The target was the 50S ribosomal protein L29 from Bacillaceae: MIYYLFNEKERVQLEDLLCHELIEVRALLDKAEIVGRSDMSKFRALKEKRELLLCLFYKISNNKEERLDL

The starting binder was a 115-residue nanobody: QLQLVESGGGLVQAGGSMRLSCAASRNFRYYLVGWHRQAPGKQRELVAKILLGSTDYADSVKGRFTISRDNTKNTVYLQMNSLKVEDTAVYYCAATYVTSDRIYWGQGTQVTVSS

Numbering runs sequentially along each chain, without an antibody scheme. Every structure and effect on binding reported here came from computation rather than experiment.

The site was largely helical. Target C19, I23, L54 and F57 formed a nonpolar patch, bordered by acidic E15 and D16, basic R26 and R50, and the C-terminal stretch from S61 to L70. The nanobody approached it with all three binding loops, CDR1, CDR2 and CDR3. Each mutant was made from, and compared with, the best design so far, called the baseline.

The R29H mutant was predicted to gain affinity. In CDR1, R29 had formed a salt bridge with target E15 but also lay near the positive charge of target R11. Histidine only grazed E15. Relief from repulsion probably outweighed the lost salt bridge, and this mutant became the baseline.

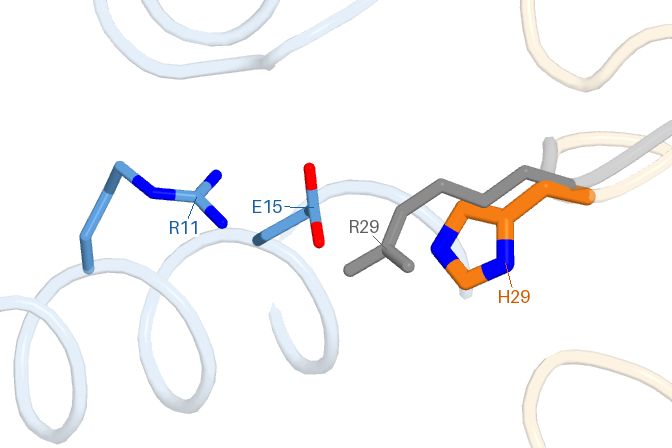
R29H near target R11 and E15, with the old side chain in gray, the new one in orange and target residues in blue. These views use one predicted model apiece and draw its polar contacts as dashes; only those that persist from model to model count as bonds in the text.

Modelled binding of the Y31F mutant paralleled the baseline. Neither tyrosine nor phenylalanine at this CDR1 position made a persistent contact with the target, so removing the hydroxyl apparently cost nothing. Y31 was retained.

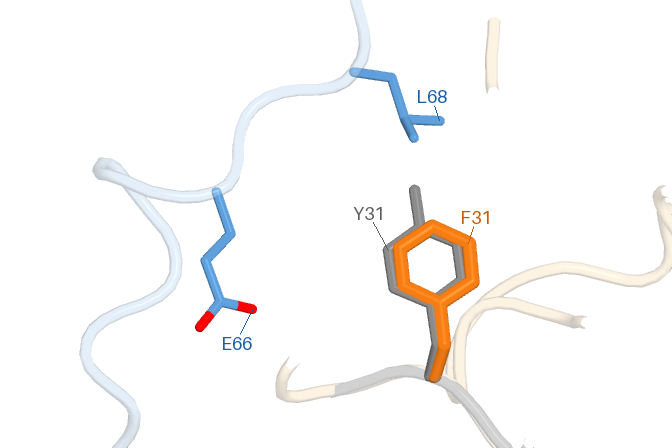
Y31F with target E66 and L68.

The V98L mutation brought a severe impairment of predicted binding. In CDR3, valine had nestled against target C19, I23 and F57, whereas the leucine mutant could not be placed reliably on the target. Leucine is also hydrophobic but reaches farther, which suggested a tight limit on size or shape. The mutation was discarded.

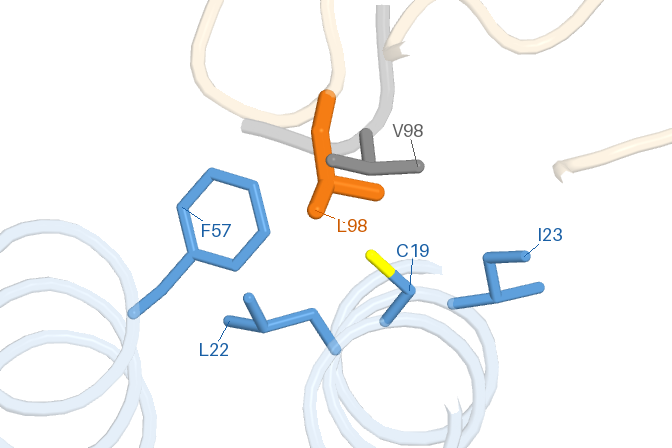
V98L with target C19, L22, I23 and F57.

The V98F mutant showed much poorer computed binding. No dependable model of the complex emerged, but an aromatic ring was probably too large for the space valine occupied among the same target residues. Valine stayed.

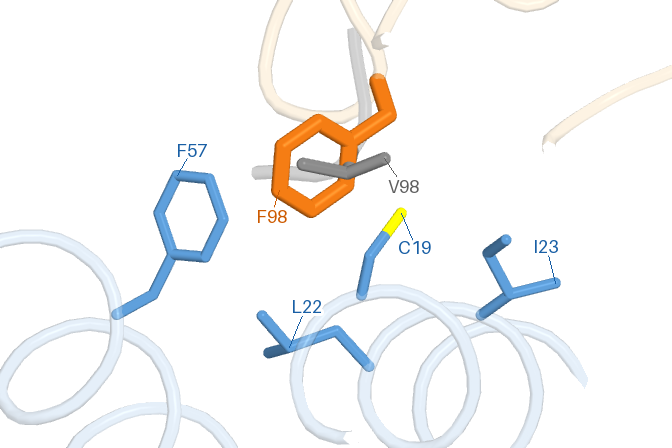
V98F with target C19, L22, I23 and F57.

With R26H in the binder's CDR1, predicted recognition was about equal to that of the baseline. Arginine had only brushed target E65, and histidine only brushed target L68. One marginal contact replaced another, and the baseline stood.

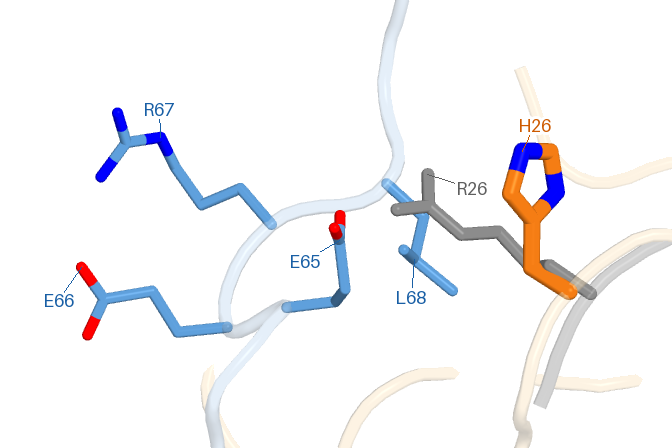
Binder mutation R26H with target E65, E66, R67 and L68.

The Y30W mutant's modelled binding was judged far worse. This CDR1 tyrosine had hydrogen-bonded to target E15 and the backbone of N62, while lying against both and against C19, F57, S61 and N63. With tryptophan, the binder's placement was uncertain. The larger ring system, lacking a hydroxyl, presumably could not reproduce that combination of packing and polar contacts. Y30 was kept.

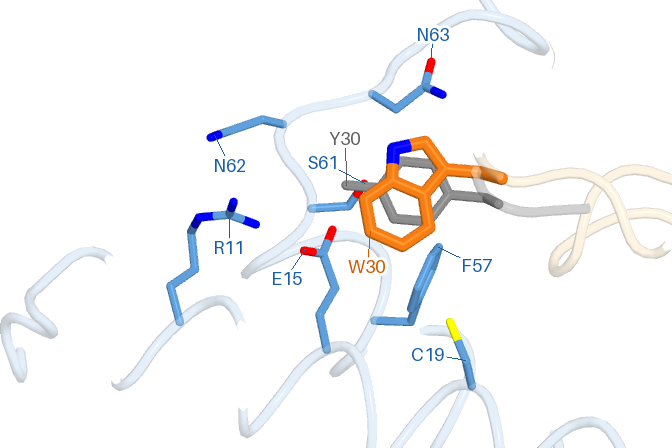
Y30W with target E15, C19, F57 and S61 to N63.

The L52R mutant was expected to gain substantial affinity. In CDR2, leucine had rested against target D16 and C19, offering nothing to the aspartate's charge. Arginine preserved that packing, extended it to H20 and formed salt bridges with E15 and D16. Nearby, binder L51 gained contact with target I23, and binder S54 a hydrogen bond to H20. A long aliphatic stem with a positive tip seemed well suited to this boundary between nonpolar and acidic surface. L52R joined R29H in the baseline.

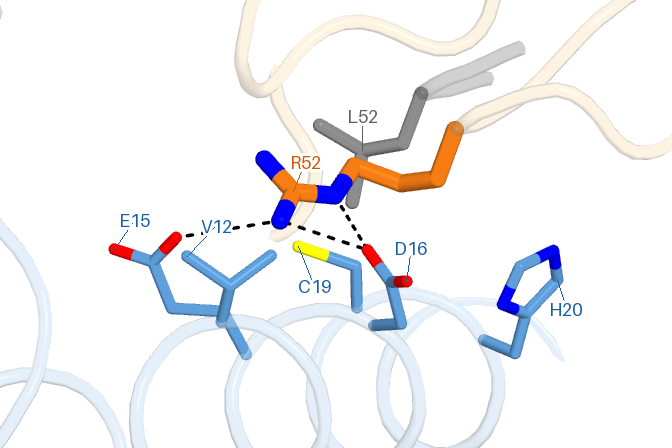
L52R with target E15, D16, C19 and H20.

The S54K mutant roughly matched the baseline in predicted binding. Lysine at this CDR2 position still touched target H20 but lost serine's hydrogen bond to it, while binder T99 gained one to target Y58. These changes may have offset each other, and the mutation was not adopted.

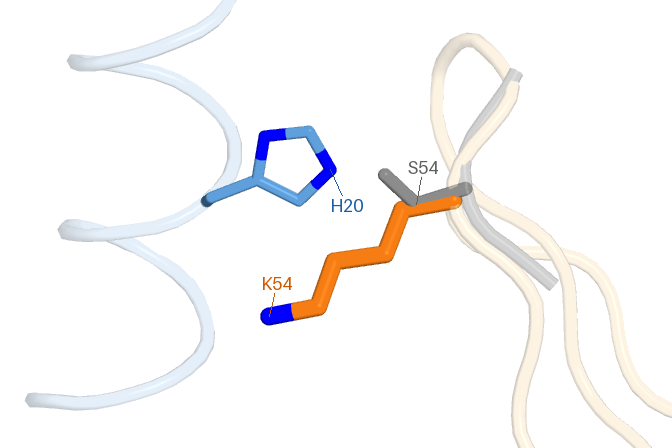
S54K with target H20.

The R52T mutation greatly impaired computed binding. Threonine hydrogen-bonded to target D16 and touched C19, but could not replace the salt bridges to E15 and D16. Binder S54 also lost its contacts with target H20, and binder Y30 its bond to the target N62 backbone. Polarity alone appeared to be no substitute for charge and reach, and R52 remained.

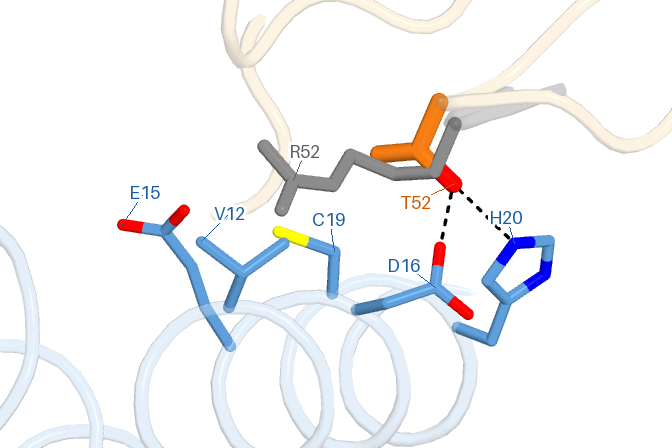
R52T with target E15, D16, C19 and H20.

The R52Y mutant showed far poorer predicted binding. It yielded no trustworthy arrangement from which to read contacts. Tyrosine is long but neutral, so the loss of charge pairing with target E15 and D16 was again a likely cause. The baseline was unchanged.

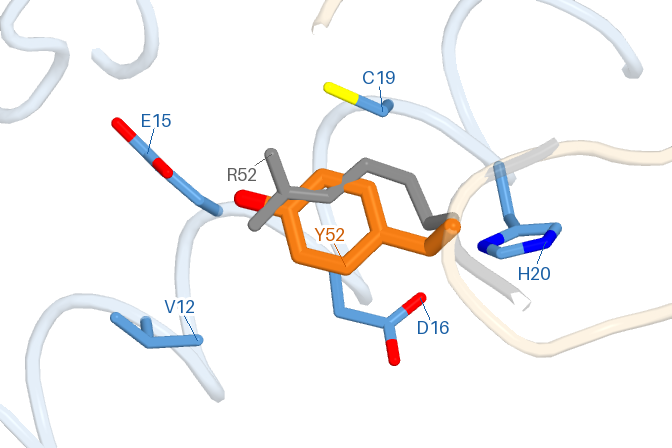
R52Y with target E15, D16, C19 and H20.

In the S100T mutant, modelled recognition was on a par with the baseline. Both residues hydrogen-bonded to target R26 through the CDR3 backbone, an interaction that an extra side-chain methyl need not disturb. Serine was retained.

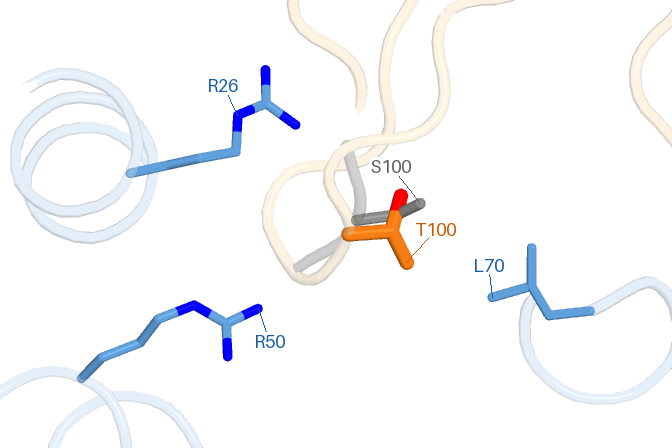
S100T with target R26, R50 and L70.

The Y30H mutant's computed binding was judged much worse. Histidine kept the hydrogen bond to target E15 and the packing against C19 and F57, and added hydrogen bonds to E66. However, it no longer reached target S61, N62 or N63. Binder Y31 also lost a hydrogen bond that it made to E66 in this baseline, and binder R52 lost contact with target H20. Taken with Y30W, the result suggested that tyrosine fitted in a way that neither a smaller nor a larger ring could. Y30H was dropped.

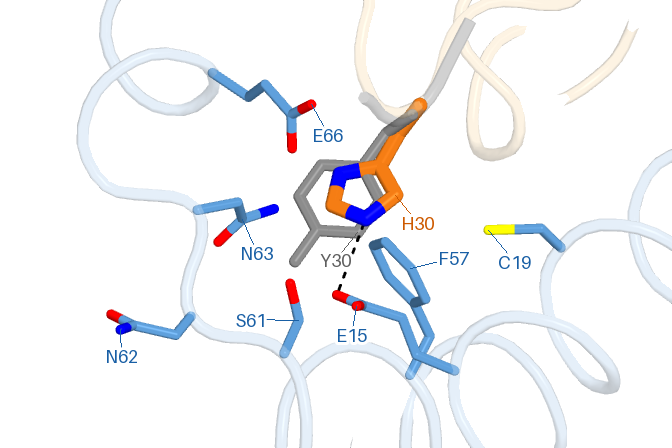
Y30H with target E15, C19, F57, S61 to N63 and E66.

The R52V mutant was predicted to lose much of the baseline's affinity. Its position on the target could not be established, but a short, nonpolar valine had no means of forming arginine's salt bridges. Arginine stayed, having now ranked well above four neutral residues of differing shapes.

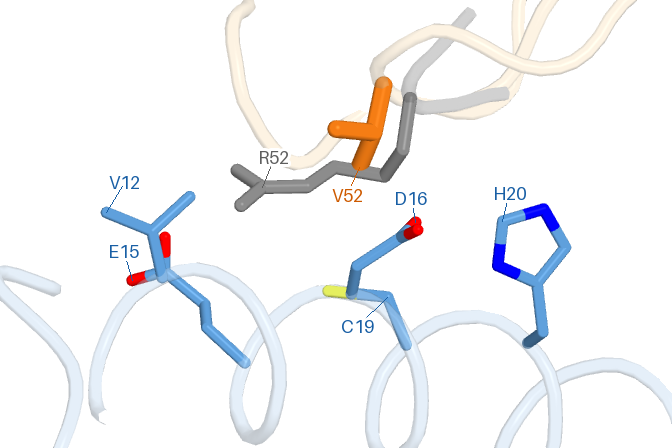
R52V with target E15, D16, C19 and H20.

Modelled binding of the T99L mutant fell far below the baseline. In CDR3, leucine preserved threonine's backbone hydrogen bond to target R50 and its packing against L54 and F57, and also reached L22. Binder Q1 and Y97 gained contacts with target D69 and L70, respectively, while binder R52 lost its contact with target H20. These changes did not readily explain so large a decline. T99 was kept.

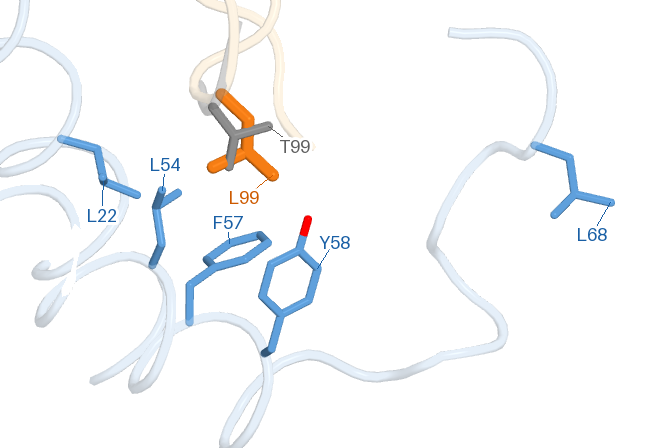
T99L with target L22, L54, F57 and Y58.

The Y97H mutation enhanced predicted binding. This CDR3 tyrosine had lain against target F57 and E66. Histidine instead lay along target R67, L68 and D69, hydrogen-bonded to the E66 backbone, and used its own backbone to bond to target R26. CDR1 contacts shifted too: binder R26 bonded to the target L68 backbone, and binder N27 and Y30 met target E66. In exchange, Y30 lost its contact with target S61 and its bond to the N62 backbone, and binder Y31 its bond to E66. The smaller polar ring may have accommodated the target's C-terminal stretch better. Y97H entered the baseline.

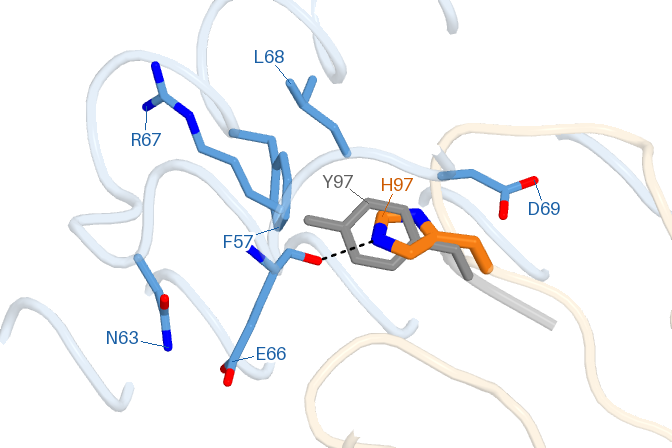
Y97H with target F57 and E66 to D69.

The L51E mutant showed much poorer computed binding. In CDR2, leucine had covered target C19, H20 and I23, and with glutamate no reliable complex was obtained. Burying a carboxylate on this largely nonpolar surface, near an acidic patch, was probably costly. L51 was retained.

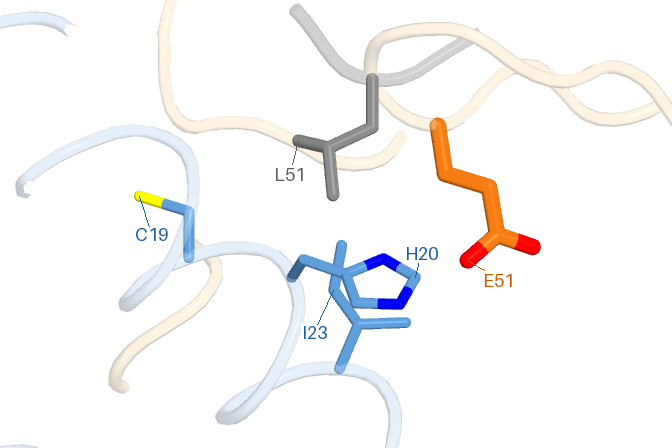
L51E with target C19, H20 and I23.

The best design carried R29H, L52R and Y97H, had a confidently modelled interface, and was predicted to bind far better than the starting nanobody: QLQLVESGGGLVQAGGSMRLSCAASRNFHYYLVGWHRQAPGKQRELVAKILRGSTDYADSVKGRFTISRDNTKNTVYLQMNSLKVEDTAVYYCAATHVTSDRIYWGQGTQVTVSS

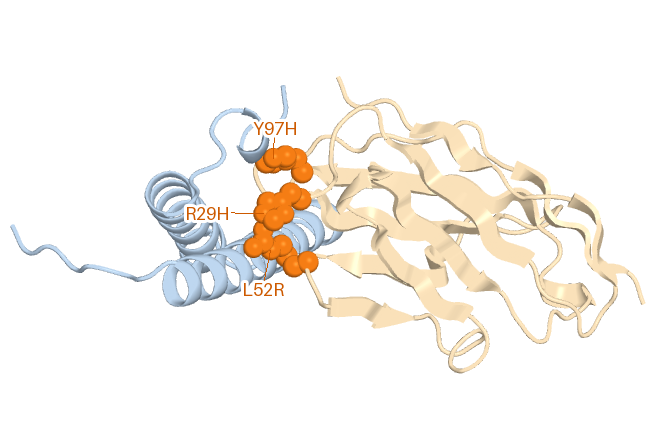
The final complex, with the target in pale blue, the binder in pale orange and the side chains of H29, R52 and H97 as orange spheres.

Overall, the predictions favored a closely fitted nonpolar center with complementary charge at its edge. Binder Y30, L51, V98 and T99 covered the patch around target C19, I23 and F57, with tyrosine preferred at 30, nonpolar leucine at 51, and small, branched side chains at 98 and 99. At the margins, they favored arginine at binder position 52 to pair with target E15 and D16, histidine at 97 along the C-terminal stretch, and histidine over arginine at 29, near target R11. Binder positions 26, 31, 54 and 100 each tolerated the one alternative tried, without predicted benefit. The changes to avoid were added bulk at 98 or 99, a different ring at 30, a negative charge at 51 and a neutral residue at 52.